Researcher: The target is a STAS/SEC14 domain-containing protein from an unclassified Thalassotalea: MSTDDFHICSTSDVLLLTFDEDWALDGYKNRFGESLLEHAKEFNDKKWAVIDDISNWPIKIPEEMEMCNELATRCVEKGFRHCAVCGQEYAISKWMMNKVIPNKVEIAYFDSLSEAKNWLSSLGYNTNFQ

The starting nanobody, numbered sequentially, is: EVQLVESGGGLVQPGGSLRLSCAASGRIDRTLFVGWYRQAPGKGRELVAGIIVYLGFIGYADSVKGRFTISRDNAKNTLYLQMNSLRPEDTAVYYCAFLILRSRGGRYRRIQYWGQGTLVTVSS

Here is the predicted structure of the unmutated complex.
């Protein structure tokens, strides 16, 4: 039985992140970051992007915000440059994402996965997931 | 264990103003977020304005920016929403919400408490 509360799908230069309901923050902290960085190794430090489906994200506590920012900073060191967010469009979610995501990363918000894919494709990224 | 009591709704003409209040009582320590939501007939509940407490960050829905102001009186444990330049599309039941962090068995749990709602009608 899978114990992961998150799913990562990849193309040659994009990661699609989704999360299950009832996702446990303890599991997210320890396994998500490691899994994300492992997938990012396949990009060989070239420019890459994320589609972040935050439909099931809770409002984070300060410790979680710090951990997310540290992870995103490590991703920038490895070529992370664009973040397309979908699933929630609340002003609160935008605030939190803007605080977590480093300034080097261009972040944009969309109503749907299709719109997020279109934006990244317009920037030259491969959004054809299997 | 947390009670939220809303007041200040009513009937108002377009262009008018109302001030909503939400008095909180009970165990409200460790509050992460406080906000006002609204639900118009036949529509989903939407966040109108909120405060992420530990950040001191205040945010508004685009539809109310410049017209609504959220504020908080910590001494009275009261949340306010000042609504100016009201429009018919602001007609909705407005709900106060407090998101509170609880510890149970060494784990964090986030509990959302809601008020019962107060009706705002903007009509000629």

Modeller: Every structure and change in binding here is a prediction, not a measurement.

Researcher: Does predicted binding rise after F33K/I52T?

Modeller: No, it falls sharply. The binder's Phe33 in CDR1 originally rests on target Ile59 and Ile92, and its Ile52 in CDR2 on target Ile92 and Trp95. The variant has no reliable pose. Charged and polar replacements probably suit this greasy patch poorly.

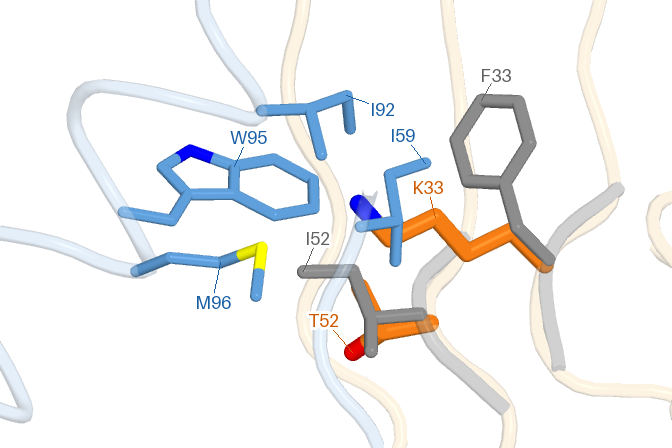
F33K/I52T overlaid on the earlier pose near target Ile59, Ile92 and Trp95, with old side chains gray, new ones orange and target residues blue. These views use one predicted model apiece and draw its polar contacts as dashes; the text follows the consensus of the predictions, so the two can differ.

Researcher: Is predicted binding preserved, improved or reduced by F33L/L99H?

Modeller: Reduced. The template's Phe33 and its CDR3 residue Leu99 both touch target Ile59, and with both replaced the placement becomes uncertain. Histidine may be too polar there, but the changes can't be separated.

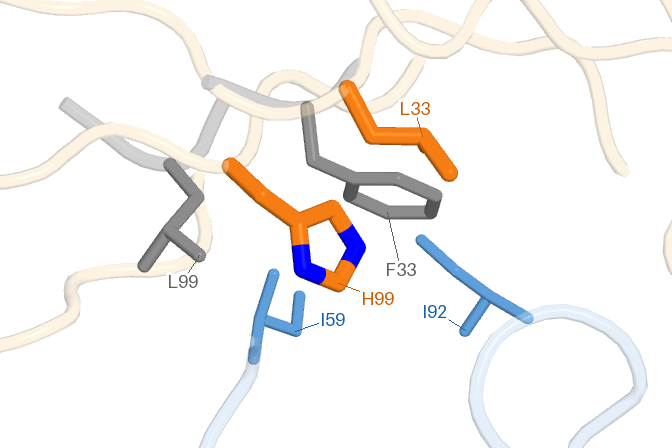
F33L/L99H beside target Ile59 and Ile92.

Researcher: Would I52F/F57M/R107Y be expected to bind differently from the template?

Modeller: Yes, more weakly. In the template, Ile52 and Phe57 flank target Trp95, Phe57 also reaches target Lys99, and Arg107 in CDR3 grazes target Asp26. No dependable pose emerges, though reshaping the packing around that tryptophan is a plausible cost.

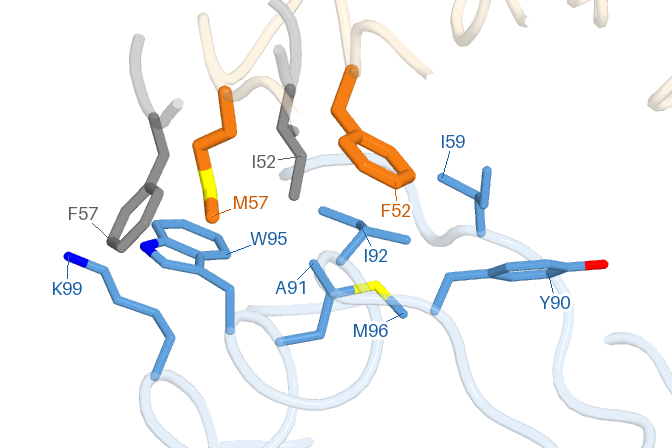
I52F/F57M near target Ile92, Trp95 and Lys99.

Researcher: Does F33V strengthen or weaken the modelled complex?

Modeller: It strengthens it, and becomes the template. The binder's Val33 keeps target Ile92 but lets go of Ile59. Meanwhile, binder Arg30 gains contact with target Pro62, and binder Tyr54 with target Met96. A compact hydrophobic side chain may let the neighbouring loops settle closer.

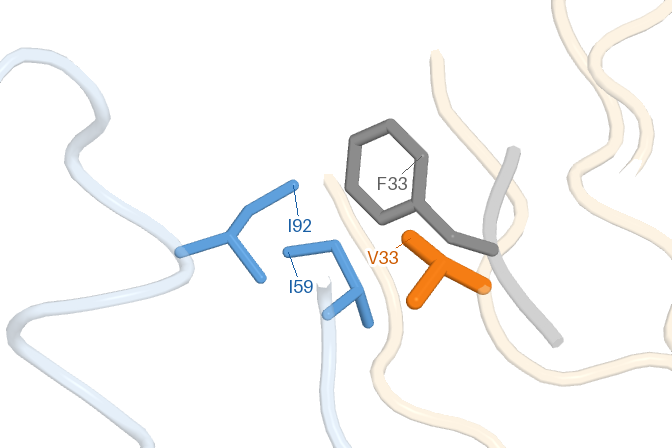
F33V beside target Ile59 and Ile92.

Researcher: Does R30S/Y54F/F57Y raise predicted binding?

Modeller: No, it falls steeply, leaving no trustworthy pose. Serine cannot make binder Arg30's salt bridge to target Glu63, and phenylalanine cannot make binder Tyr54's hydrogen bond to the backbone of target Lys60. Binder position 57 also gains a hydroxyl near target Trp95. Any of these could matter.

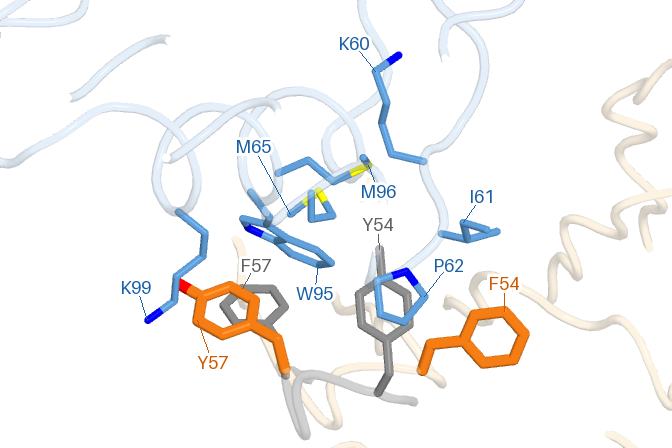
Y54F/F57Y near target Lys60, Pro62, Met65 and Trp95.

Researcher: With Y54F/L55A/F57Y, is predicted binding preserved, improved or reduced?

Modeller: Improved, and all three carry forward. In CDR2, Phe54 gives up the hydrogen bond and some packing but stays on target Pro62 and Met65. Ala55 nestles against target Trp95, whereas leucine only brushed Met65 and Lys99. Tyr57 keeps target Trp95 and trades Lys99 for Ile92, and binder Val33 regains target Ile59. The previous step shares both aromatic changes, so keeping Arg30, shrinking residue 55, or both make the difference.

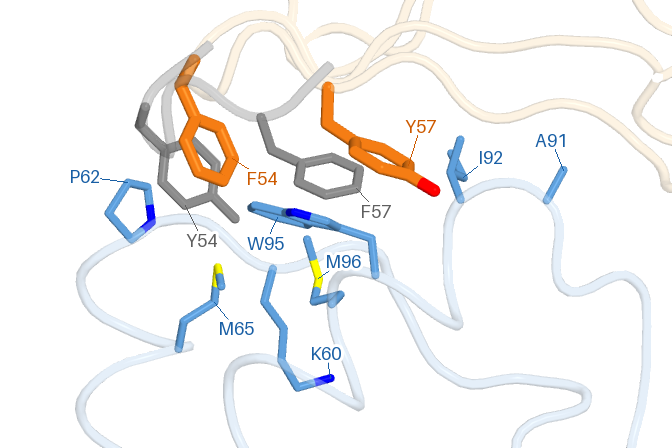
Y54F/F57Y near target Pro62, Met65, Ile92 and Trp95.

Researcher: Would F54V/G59F/Y108I alter predicted binding?

Modeller: Yes, it is much weaker, and the pose is unresolved. Valine may be too short to replace binder Phe54 on target Pro62 and Met65. Phenylalanine adds bulk where binder Gly59 skims target Ala91 and Ile92, while binder Tyr108 has no stable contact to lose.

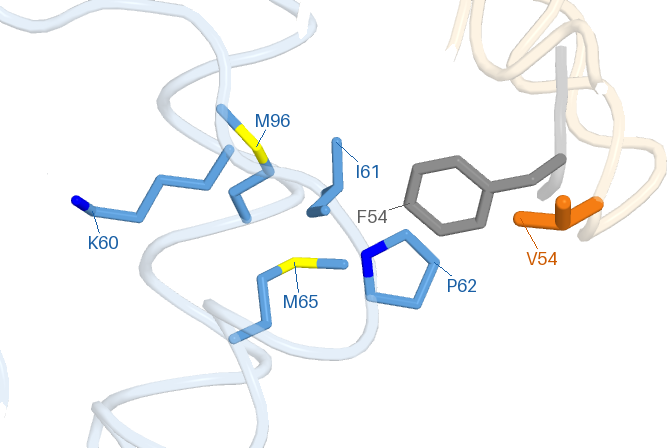
F54V near target Pro62 and Met65.

Researcher: Does V33I/F54Y strengthen or weaken the predicted complex?

Modeller: It weakens it. The binder's Ile33 touches target Ile59 and Ile92 just as valine does. Its Tyr54 recovers the hydrogen bond to target Lys60's backbone and contact with Ile61, but loses Met65. Restoring a hydrogen bond doesn't guarantee a gain.

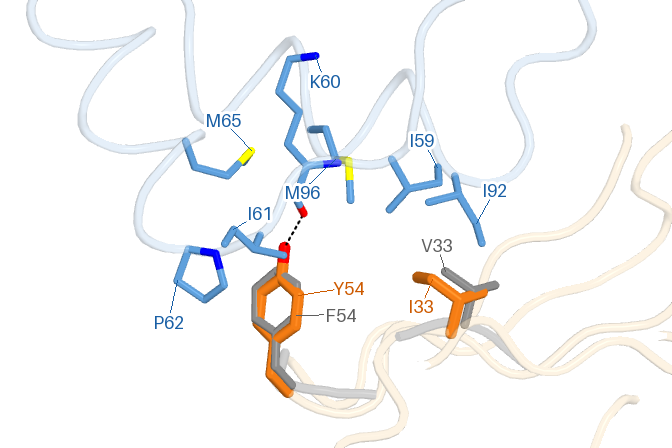
V33I/F54Y among target Ile59, Lys60, Met65 and Ile92.

Researcher: Does computed binding rise with L32F/Y57L/R107S?

Modeller: No, it drops heavily, with no convincing pose. The changes disturb binder Leu32 on target Ile61, binder Tyr57 on target Ile92 and Trp95, and the salt bridge binder Arg107 now makes with target Asp26. Their separate costs are unknown.

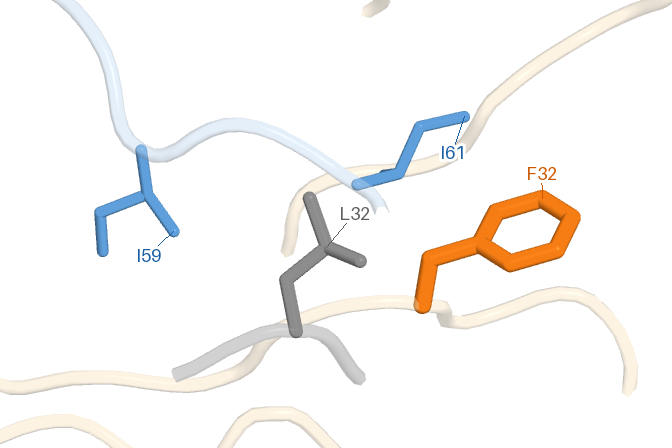
L32F beside target Ile59 and Ile61.

Researcher: Does V34I/Q112R preserve, improve or reduce predicted binding?

Modeller: It improves it, giving a new template. In CDR3, Gln112 has no lasting contact, but Arg112 forms a salt bridge with target Glu89. The framework's Tyr37 now packs against and hydrogen-bonds to that glutamate, and binder Glu46 no longer sits close to its like charge. Better charge pairing is the likely reason, although binder Ile34, off the interface like the valine before it, could help indirectly.

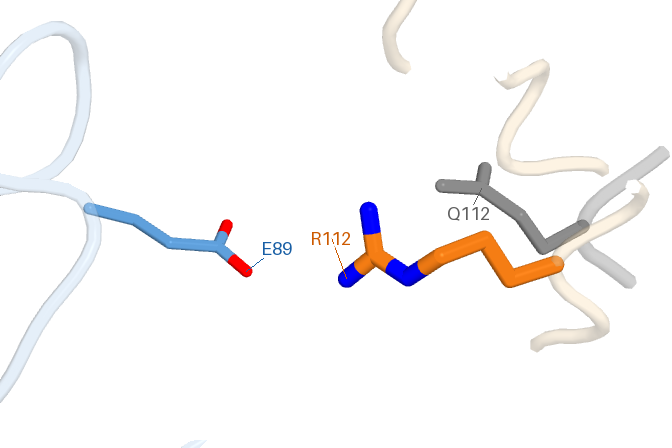
Q112R beside target Glu89.

Researcher: Would G50V/A55L be expected to bind any differently?

Modeller: Yes, far more weakly, and its placement is uncertain. In the template's CDR2, Gly50 lies just off target Ile92 and Ala55 sits against target Trp95. Both replacements add bulk, so crowding at either site is plausible.

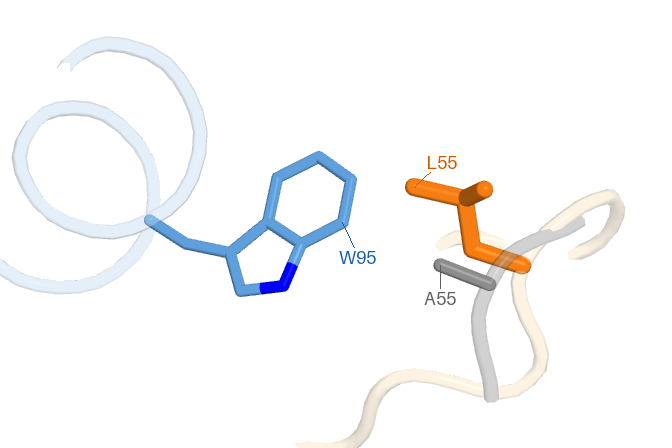
A55L beside target Trp95.

Researcher: Does V33L/A55V/Y57F strengthen or weaken the modelled complex?

Modeller: It weakens it greatly. Yet binder Leu33 still meets target Ile59 and Ile92, Val55 still meets target Trp95, and Phe57 keeps that tryptophan while adding target Ile92. The contacts don't explain the loss.

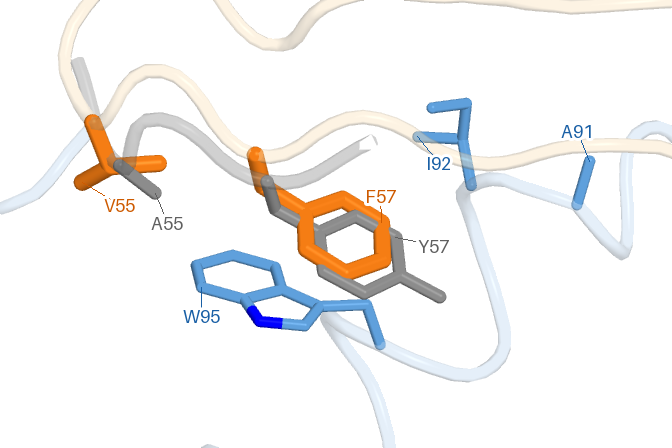
A55V/Y57F near target Ile92 and Trp95.

Researcher: Does G59E increase predicted binding?

Modeller: No, it falls sharply. The binder's Gly59 grazes target Ala91, while glutamate finds no steady partner. Binder Tyr37 and Leu47 also lose their hold on target Glu89. Added negative charge near this acidic residue may unsettle the framework contacts.

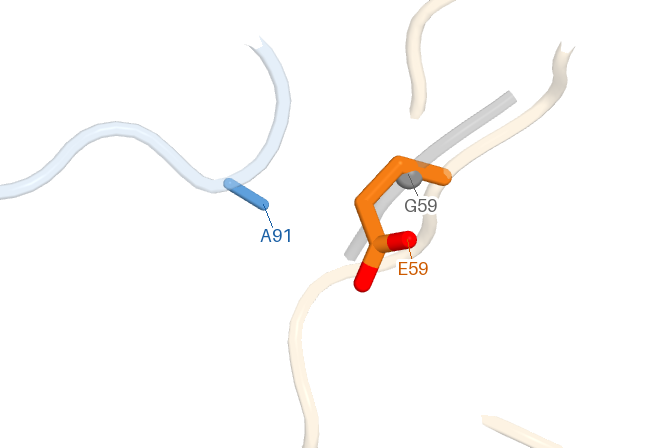
G59E beside target Ala91.

Researcher: Is predicted binding preserved, improved or reduced following V33M/I52F/Y57W?

Modeller: Greatly reduced, with no reliable pose. These changes enlarge the binder side chains covering target Ile59, Ile92 and Trp95. The patch is hydrophobic, but it may lack room for so much bulk.

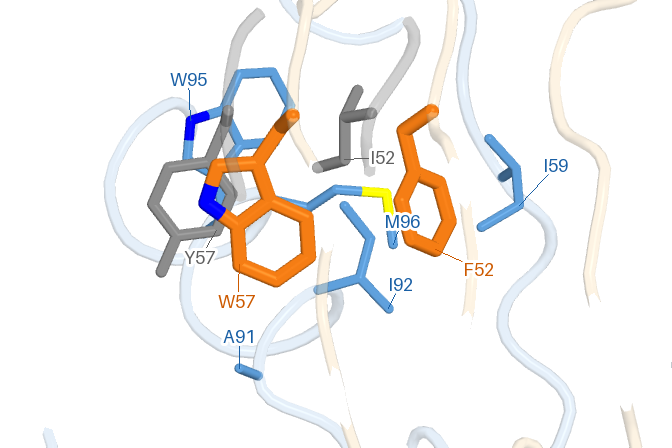
I52F/Y57W near target Ile92 and Trp95.

Researcher: Would G50R/R107K bind differently from the template in the predictions?

Modeller: Yes, far more weakly. The binder's Arg50 only brushes target Ile59 and Ile92, and its Lys107 loses the salt bridge to target Asp26 despite keeping the charge. The pose shifts, pulling binder Val33 off target Ile92 and binder Tyr37 off target Glu89. Gains elsewhere, including a salt bridge from binder Arg30 to target Glu63, apparently don't compensate.

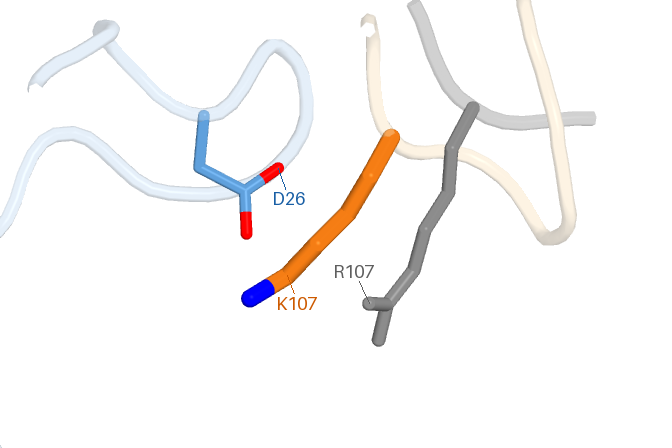
R107K beside target Asp26.

Researcher: Does G59Y strengthen or weaken the predicted complex?

Modeller: It weakens it. The binder's Tyr59 lies against target Ala91 and Ile92, more fully than glycine, and further contacts appear elsewhere. But binder Leu32 moves from target Ile61 to Ile59, and binder Leu47 leaves target Glu89. The ring may gain its place by disturbing the surrounding fit.

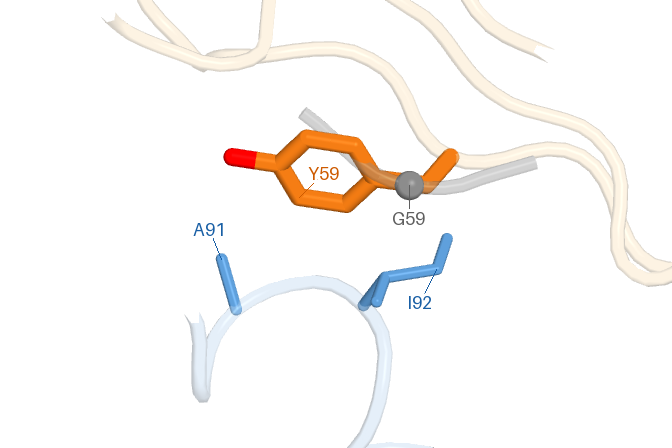
G59Y beside target Ala91 and Ile92.

Researcher: Does predicted binding go up after I34M?

Modeller: No, it falls a long way. Neither side chain at binder position 34 steadily touches the target, yet neighbouring Val33 loses target Ile92. That suggests residue 34 helps position the loop from within the nanobody.

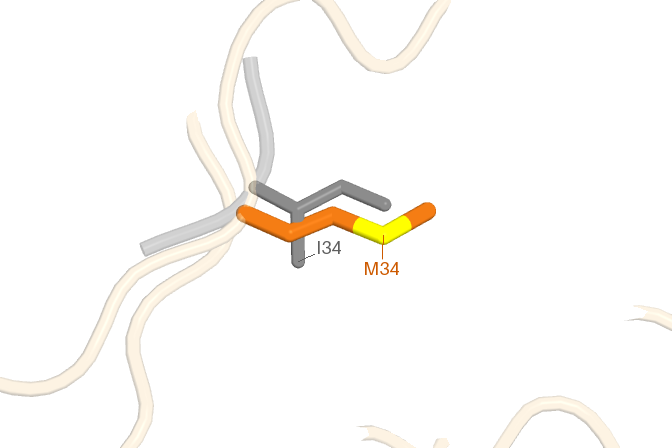
I34M, with no target residue close enough to draw.

Researcher: Does I52A/G59Y preserve, improve or reduce computed binding?

Modeller: It reduces it greatly. The binder's Ile52 packs against target Ile92 and Trp95, whereas alanine merely grazes Met96. Binder Tyr59 touches target Ala91, but binder Leu47 loses target Glu89 and Ala91. G59Y alone costs less, so losing the isoleucine's packing probably deepens the drop.

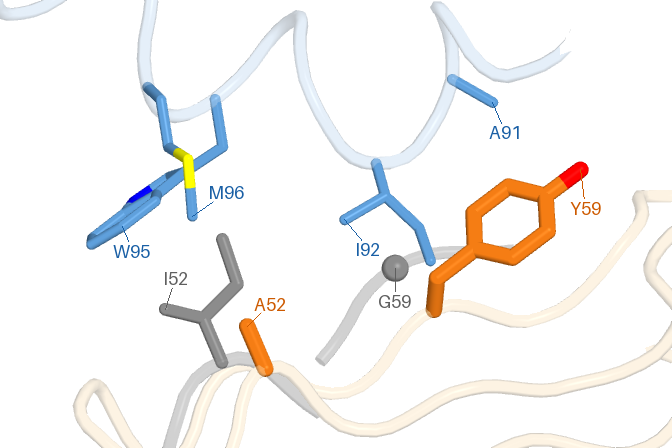
I52A/G59Y near target Ala91, Ile92, Trp95 and Met96.

Researcher: Which design comes out best overall?

Modeller: The template carrying F33V/V34I/Y54F/L55A/F57Y/Q112R, which has a confidently modelled interface and is predicted to bind far better than the start: EVQLVESGGGLVQPGGSLRLSCAASGRIDRTLVIGWYRQAPGKGRELVAGIIVFAGYIGYADSVKGRFTISRDNAKNTLYLQMNSLRPEDTAVYYCAFLILRSRGGRYRRIRYWGQGTLVTVSS

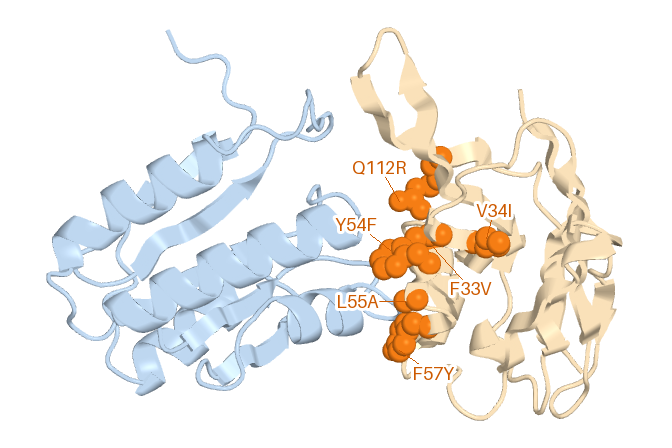
The final complex, with the target pale blue, the binder pale orange and the changed side chains as orange spheres.

Researcher: What does this target want from a binder?

Modeller: The predictions favor a closely fitted hydrophobic centre. The binder's compact Val33 and branched Ile52 cover target Ile92, with Ile52, small Ala55 and aromatic Tyr57 around target Trp95. Binder Val33 and Leu99 meet target Ile59, Leu32 meets target Ile61, and Phe54 lies on target Pro62 and Met65. Binder Ile34 seems to provide support from behind.

Around that centre, they favor arginines facing acids: binder Arg107 with target Asp26, Arg110 with target Glu64, and Arg112 with target Glu89, which framework Tyr37 and Leu47 also hold.

They disfavor glutamate or tyrosine in place of binder Gly59, and methionine at binder position 34. Less certainly, since those changes come in combinations, they argue against polar residues in the centre, replacing the binder's Ile52 or Arg107, and adding bulk at its positions 33, 50 and 55.